# Side-chain replacements in a minibinder against a PH domain-containing protein

Our target is a PH domain-containing protein, and the sequence we are working with may be just one domain of it: MKRVVAKFFVTAEGAEPVKEWLKSLDKADRHRVGADIATVEFGWPVGMPTCRPIRDGVREVRSSIKDGNVEARTYFGIDDGIMLLLHGEEGKDGQQEAIKLAVKRWKEHLERSKRLRKFEKRTKK

The site centres on a helical stretch of the target, from about K27 to G43. One end is rich in basic side chains, the middle has the small residues G34, A35 and A38, and the far end carries the aromatic F42. Around it lie a loop that includes W44, P45 and V46, a strand bearing K7 and F8, and the first few residues of the chain.

We begin with a minibinder of 77 residues, which meets the site with its first, second and fourth helices: NELFDALLENEDDYKVLGEILKEATLKNLEAAAKASEEKKEKYASLIEQVKSADLPPKEFVEFLAKIFIKAYDIALQ

Backbone model:
Amino acid sequence: MKRVVAKFFVTAEGAEPVKEWLKSLDKADRHRVGADIATVEFGWPVGMPTCRPIRDGVREVRSSIKDGNVEARTYFGIDDGIMLLLHGEEGKDGQQEAIKLAVKRWKEHLERSKRLRKFEKRTKK
Amino acid sequence: NELFDALLENEDDYKVLGEILKEATLKNLEAAAKASEEKKEKYASLIEQVKSADLPPKEFVEFLAKIFIKAYDIALQ
Repeated sequence: MKRVVAKFFVTAEGAEPVKEWLKSLDKADRHRVGADIATVEFGWPVGMPTCRPIRDGVREVRSSIKDGNVEARTYFGIDDGIMLLLHGEEGKDGQQEAIKLAVKRWKEHLERSKRLRKFEKRTKK
Repeated sequence: NELFDALLENEDDYKVLGEILKEATLKNLEAAAKASEEKKEKYASLIEQVKSADLPPKEFVEFLAKIFIKAYDIALQ
């Protein structure tokens, strides 16, 4: 089938929330989360032991961090060969708010992507 | 790679990432080999390549990415 490439969602203000979250983690945890994301990136769509569907095209990859005491969750969507990283957090209460945010960002991306493809068709040739 | 650029600052970071990815790669290959008697030897060949690889950290991470692609191609056969 095809391989995907991980990219960071960029807010309207130019921030990259998942990138900043990853940088906020201790090195060991950052490496673990990064590696789990990379296994989805490299192995897409084959094998999903750490990746599951949530809703509205949003999926989740989980990582065991803090020596196995905390579960980090990274939310993403797949669009035209891109694995877009939407939101990341240490697993606690209130997962529903994280999912709402990820879905909101995903829908924003799809609108931006649709508009961009339309623009590129106009300027191509 | 944009993800790796955000995660990795130096050679030691690549080494740690490579160790974690190697563990994940072997786990996935072993599961795939166990799940398919028909393809078992092809997966076993990749497992041996991963276990015997002796590459600098950055090259090793790149090598593992190629192993994932080869495993994916086997799965599609």

All the structures are computed, and every change in binding is a model's prediction about the interface, with nothing measured. Each trial makes one replacement in the best design so far, which I will call the incumbent, and is judged against it.

Trial 1. It would seem that F68I leaves predicted affinity for the target lower. In the starting design, F68 on the binder's fourth helix rests against the target's T39 and F42. With isoleucine, the model cannot place the binder reliably, so we have no new contacts to inspect. My inference is that a shorter, branched side chain cannot cover this patch as the ring does. We keep the starting design.

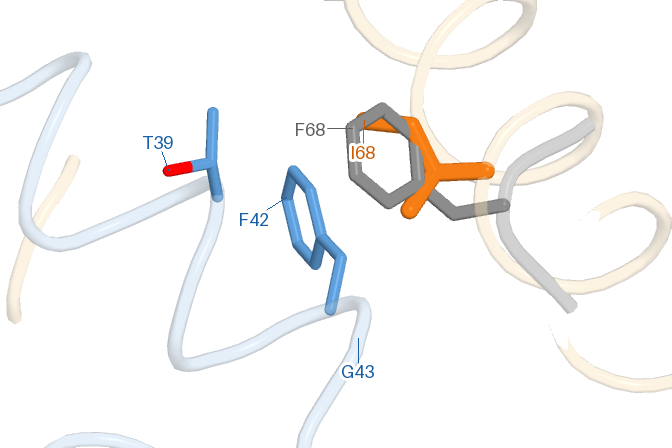
F68I beside target T39 and F42, with the old side chain in gray, the new one in orange and target residues in blue. These views use one predicted model apiece and draw its polar contacts as dashes; only those that persist from model to model count as bonds in the text.

Trial 2. On the matter of L3Y, modelled binding suffers. The binder's L3, in the first helix, sits among the target's A6, I37 and A38, a compact nonpolar group. The tyrosine variant yields no trustworthy arrangement of the complex. A large ring tipped with a hydroxyl may simply be a poor fit for that space, and leucine stays.

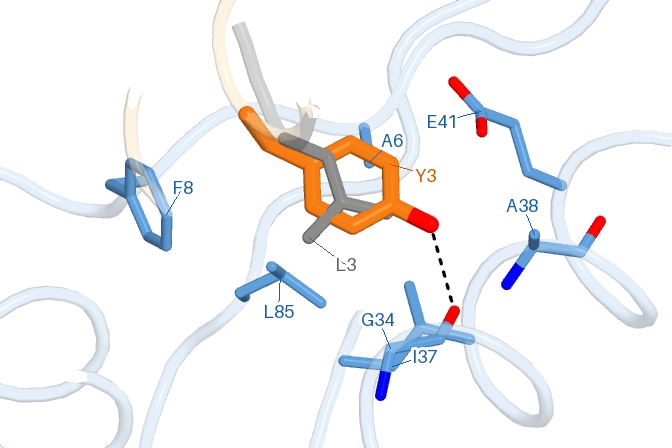
L3Y with the surrounding target residues, including A6, I37 and A38.

Trial 3. L17F, within the binding region of the second helix, is predicted to favor binding strongly. Leucine touches only the target's A35, whereas phenylalanine spreads across H31, G34 and A35. Glycine and alanine leave a shallow place on a helix surface, and the ring plausibly fills it. The gain comes even though the binder's F4 loses touch with target A38, and its L7 with target G34. This variant becomes the incumbent.

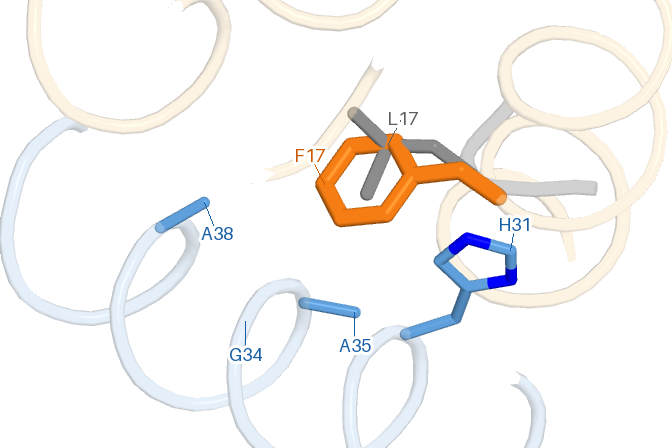
L17F shown with target H31, G34, A35 and A38.

Trial 4. V16F would seem to leave computed affinity lower. Valine, also on the second helix, touches the target's H31, and phenylalanine extends that contact to K27 and A28. Elsewhere, binder L8 reaches target H31 and binder I69 reaches target R3. These added contacts do not explain the decline, and they remind us that touching more of the target need not help. We keep valine.

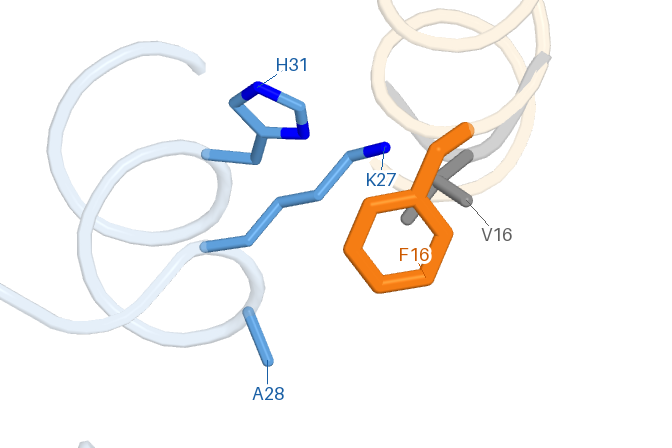
V16F next to target K27, A28 and H31.

Trial 5. With E2L, predicted binding suffers badly. This glutamate in the first helix lies against the target's K7 and F8 and forms a salt bridge with K7, although it also sits near the negative E16. Leucine retains only some packing against K7. Losing the charge pair and the F8 contact probably outweighs any relief from repulsion. Contacts also shift along the target's W44 to V46 loop, so the effect may reach further. The incumbent stands.

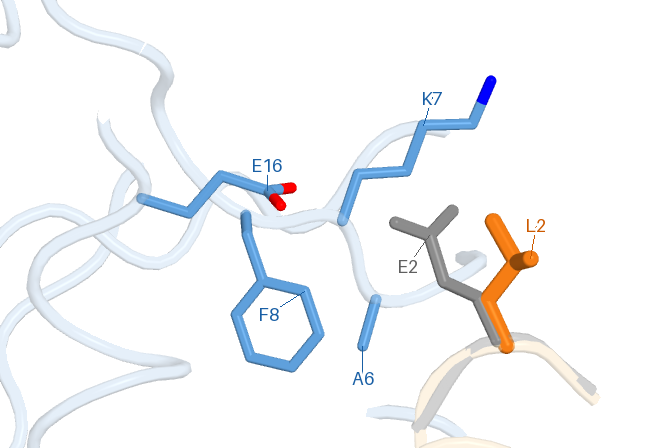
E2L among target residues K7, F8 and E16.

Trial 6. I20Q, on the binding face of the second helix, disfavors binding in the model. Isoleucine lies across the target's H31, R32 and A35. Glutamine keeps H31 and R32, and even makes a hydrogen bond to R32, but it lets go of A35. I read this as a poor exchange: a hydrogen bond that must compete with water may be worth less than nonpolar cover over the alanine. Isoleucine remains.

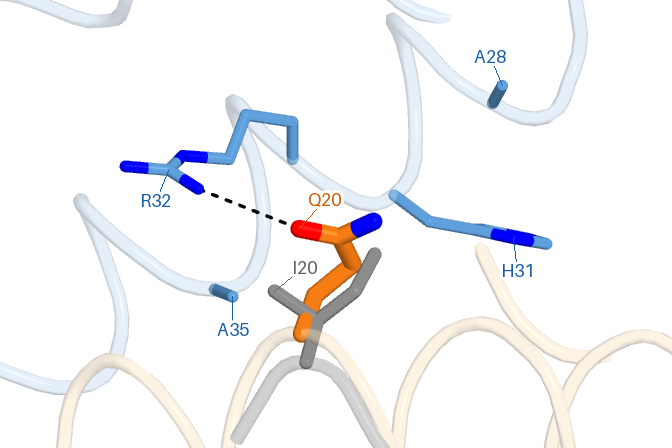
I20Q alongside target H31, R32 and A35.

Trial 7. It would seem that K27N in the binder leaves predicted affinity about where it was. This position is on the second helix, and neither lysine nor asparagine makes a lasting contact with the target. That presumably explains why removing a positive charge matters so little here. The replacement is not carried forward.

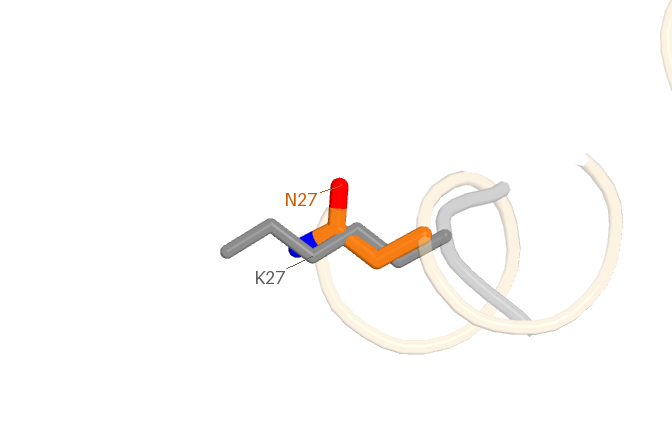
The binder's K27N, with no target residue near enough to be drawn.

Trial 8. On the matter of F4W, computed binding suffers heavily. Both rings, projecting from the first helix, lean on the target's F42. Next door, the binder's L3 leaves target A38 and picks up A6 and F8. The bulkier tryptophan may nudge the start of the helix out of position, but the contacts alone do not account for so large a loss. We stay with phenylalanine.

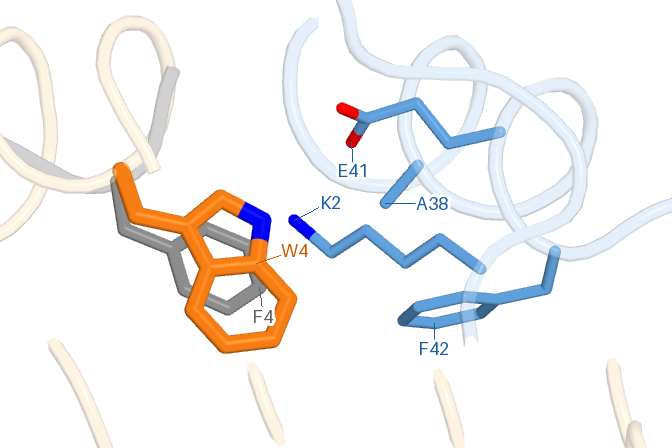
F4W with target K2, A38, E41 and F42.

Trial 9. L76I, near the end of the fourth helix, has a roughly neutral influence on predicted binding. Leucine rests on the target's V46, while isoleucine only grazes V46 and R3. The two side chains share their size and nonpolar character, and this edge of the interface appears to tolerate the looser fit. The incumbent keeps its leucine.

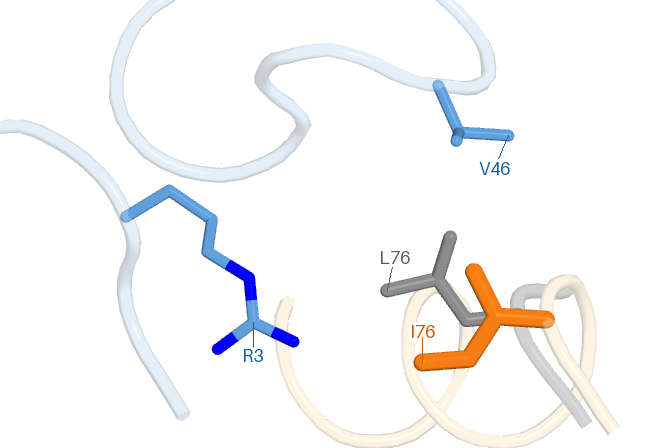
L76I near target R3 and V46.

Trial 10. N28Q appears to leave modelled affinity much as it was. Asparagine, on the binder's second helix, touches the target's M48, and glutamine does the same. We have lengthened the side chain by one carbon while keeping both its amide and its partner, so an even result is unsurprising. Asparagine stays.

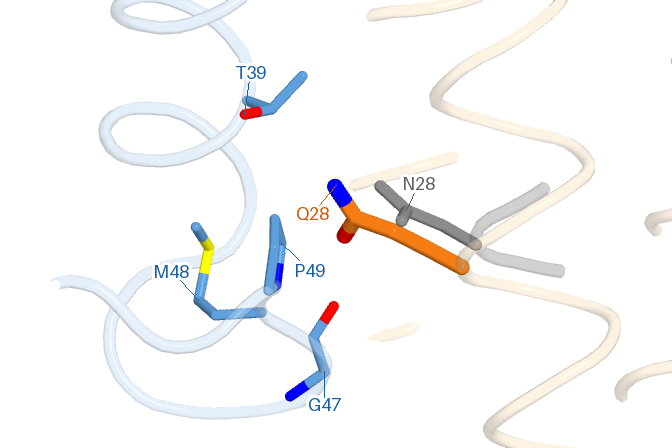
N28Q shown with target T39, G47, M48 and P49.

Trial 11. As for L3E, predicted binding suffers severely. The incumbent's L3 nestles against the target's I37 and A38, and with glutamate the model finds no dependable way to seat the binder. A likely reason is the cost of taking a charged group out of water and putting it among nonpolar side chains. Together with the tyrosine result, this suggests a preference for a modest aliphatic residue. We again keep leucine.

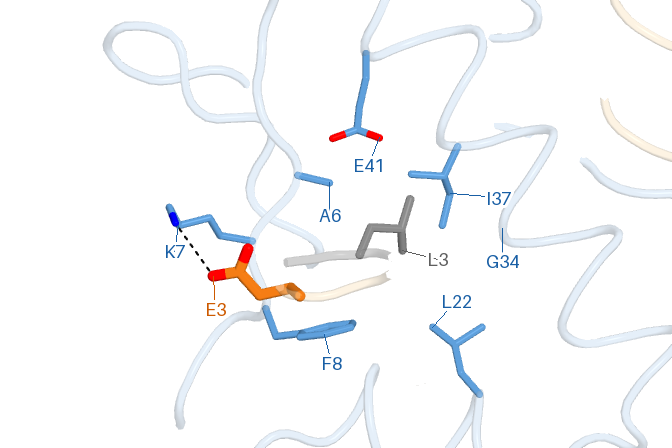
L3E amid target residues including A6, F8, I37 and E41.

Trial 12. A24I, within the binding region of the second helix, is predicted to favor binding. Alanine hardly reaches the target's T39, whereas isoleucine settles against A35, plausibly extending the nonpolar cover that the binder's F17 and I20 provide. The first helix adjusts too. Binder N1 and E2 gain hydrogen bonds to target K2 and the F8 backbone respectively, binder L3 trades target A38 for A6, and binder F4 leaves target F42. The new incumbent carries L17F and A24I.

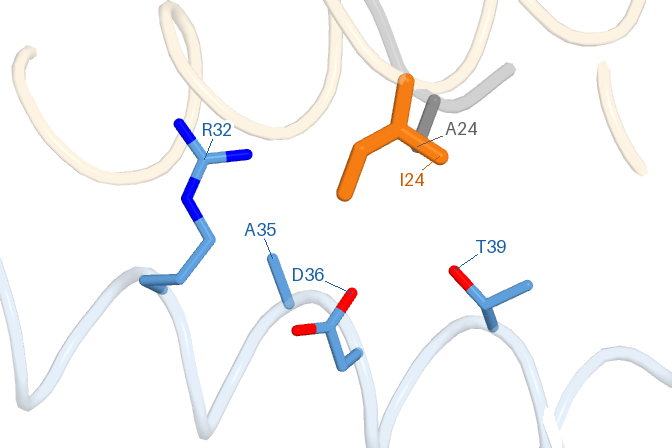
A24I beside target R32, A35, D36 and T39.

Trial 13. It would seem that Y72R leaves computed affinity higher. Tyrosine, on the fourth helix, lies against the target's R3, G43, W44 and V46. Arginine preserves all of that and adds hydrogen bonds to the backbone of target M1 and W44. Its long chain can pack while its tip donates to backbone carbonyls, which may explain the gain despite the target's positive R3 nearby. The first helix's contact changes from the previous trial reverse, and binder F68 reaches target G43. Y72R joins the incumbent.

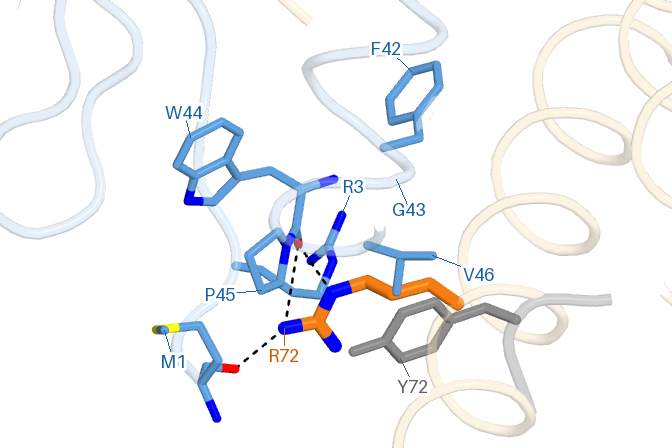
Y72R with target M1, R3, G43, W44 and V46.

Trial 14. On the matter of R72E, modelled binding suffers. Glutamate forms a salt bridge with the target's R3, as you might expect, and still touches W44. But it gives up the backbone hydrogen bonds and the packing on G43 and V46, while binder F68 loses target G43 and M48. Glutamate cannot donate to a carbonyl, so reach and backbone bonding seem to count for more here than opposite charge. Arginine stays.

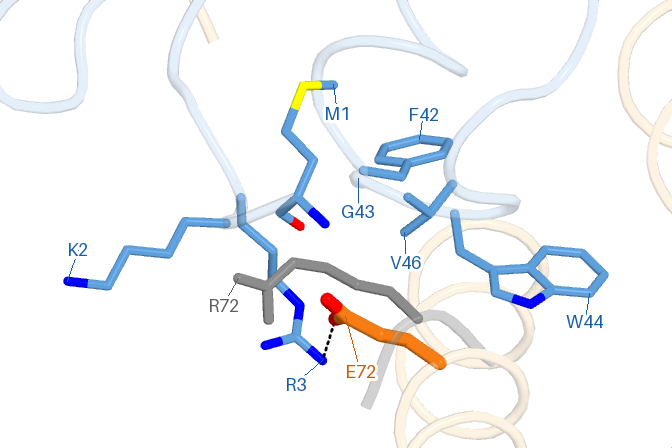
R72E among target residues including M1, R3 and W44.

Trial 15. V16N, on the binding face of the second helix, is about neutral for predicted binding. Valine leans on the target's H31, but asparagine only brushes it, and the binder's D13 loses its hydrogen bond to that histidine. Since the outcome hardly moves, I infer that neither contact bears much of the load. The incumbent is unchanged.

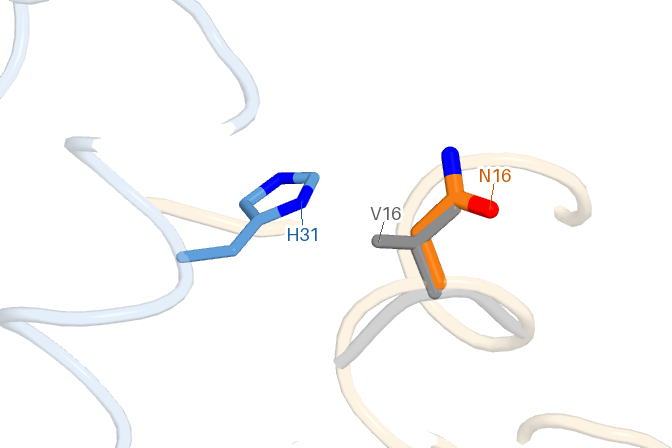
V16N next to target H31.

Trial 16. V16L would seem to leave expected affinity where it was. Leucine keeps valine's contact with the target's H31 and adds the target's K27, with no clear benefit. So asparagine and leucine are both tolerated here, while phenylalanine, tried in an earlier incumbent, is unfavorable. Perhaps the position contributes little yet has trouble accommodating a rigid ring. We retain valine.

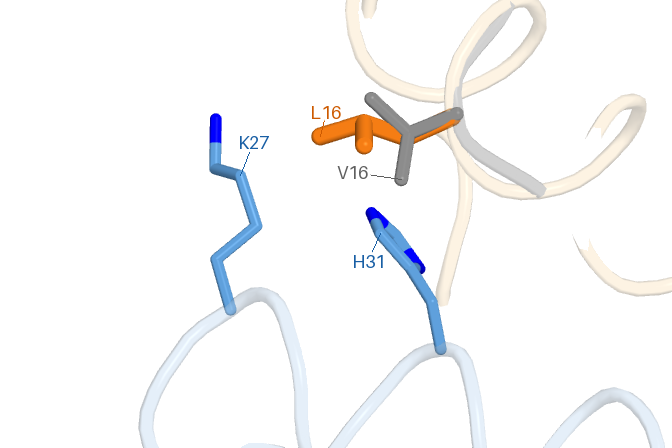
V16L alongside target K27 and H31.

Trial 17. With L3V, computed binding is essentially unaffected. Valine gives up leucine's contacts with the target's I37 and A38 and rests on F8 instead. Its neighbors may compensate, since binder E2 gains a hydrogen bond to the backbone of target F8 and binder F4 picks up target A38. Unlike tyrosine and glutamate, valine keeps the position compact and nonpolar, which is probably why it is accepted. Leucine remains in the incumbent.

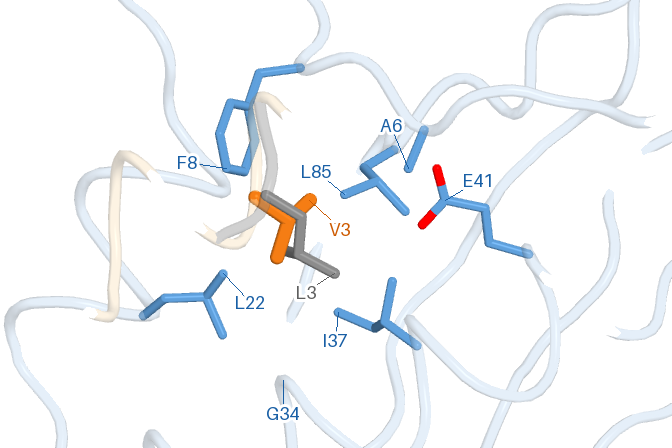
L3V surrounded by target residues including A6, F8 and I37.

Trial 18. L76R, at the edge of the binding region, is predicted to disfavor binding. Leucine now lies against the target's P45 and V46. Arginine holds on to V46 but brings its charge close to the target's R3, and binder I69 loses its own contact with R3, among other shifts. Repulsion is a reasonable explanation, because this arginine gains no backbone hydrogen bonds to offset it, as the binder's R72 does. The incumbent stands.

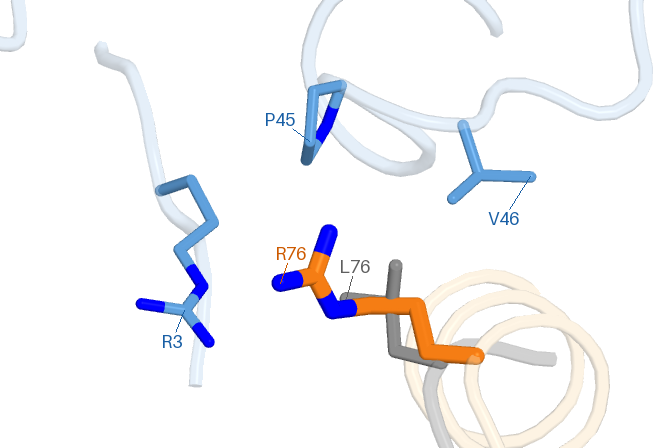
L76R near target R3, P45 and V46.

The best design of the series is therefore the incumbent from trial 13, carrying L17F, A24I and Y72R. It is predicted to bind far better than the starting design, and the model is confident of its interface. Here is its sequence: NELFDALLENEDDYKVFGEILKEITLKNLEAAAKASEEKKEKYASLIEQVKSADLPPKEFVEFLAKIFIKARDIALQ

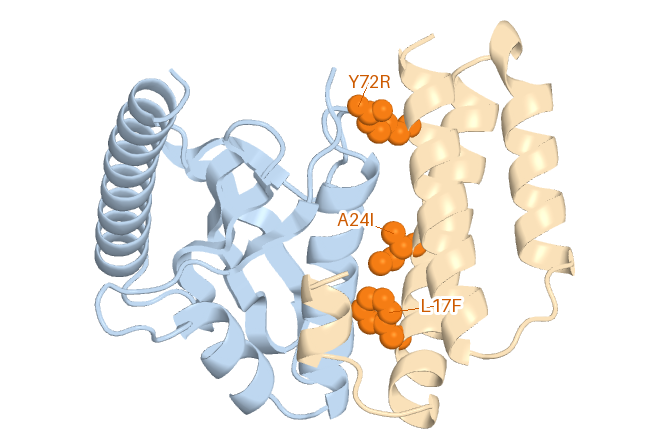
The whole final complex, with the target in pale blue, the binder in pale orange and the side chains from L17F, A24I and Y72R as orange spheres.

So what does this target want from a binder? Along its central helix, the predictions favor nonpolar cover around G34 and A35. The binder's second helix supplies that with an aromatic ring at position 17 and isoleucines at 20 and 24. On the fourth helix, they favor phenylalanine at 68, against target T39 and F42, and arginine at 72, where it can both pack against the target's loop and donate hydrogen bonds to backbone. Binder position 76, beside target V46, takes leucine or isoleucine. On the first helix, they favor glutamate at 2 to pair with target K7, leucine or valine at 3, and phenylalanine at 4 beside target F42.

The largest predicted penalties come from exchanging the binder's E2 for leucine, putting a negative charge at position 3 and enlarging position 4 to tryptophan. The predictions also advise against the aromatic rings tried at binder positions 3 and 16, glutamine at 20, isoleucine at 68, glutamate at 72 and arginine at 76. Binder positions 27 and 28 look forgiving, though each has seen only one replacement. Finally, an added contact, hydrogen bond or salt bridge does not by itself improve predicted binding here, so always weigh it against what the old side chain was doing.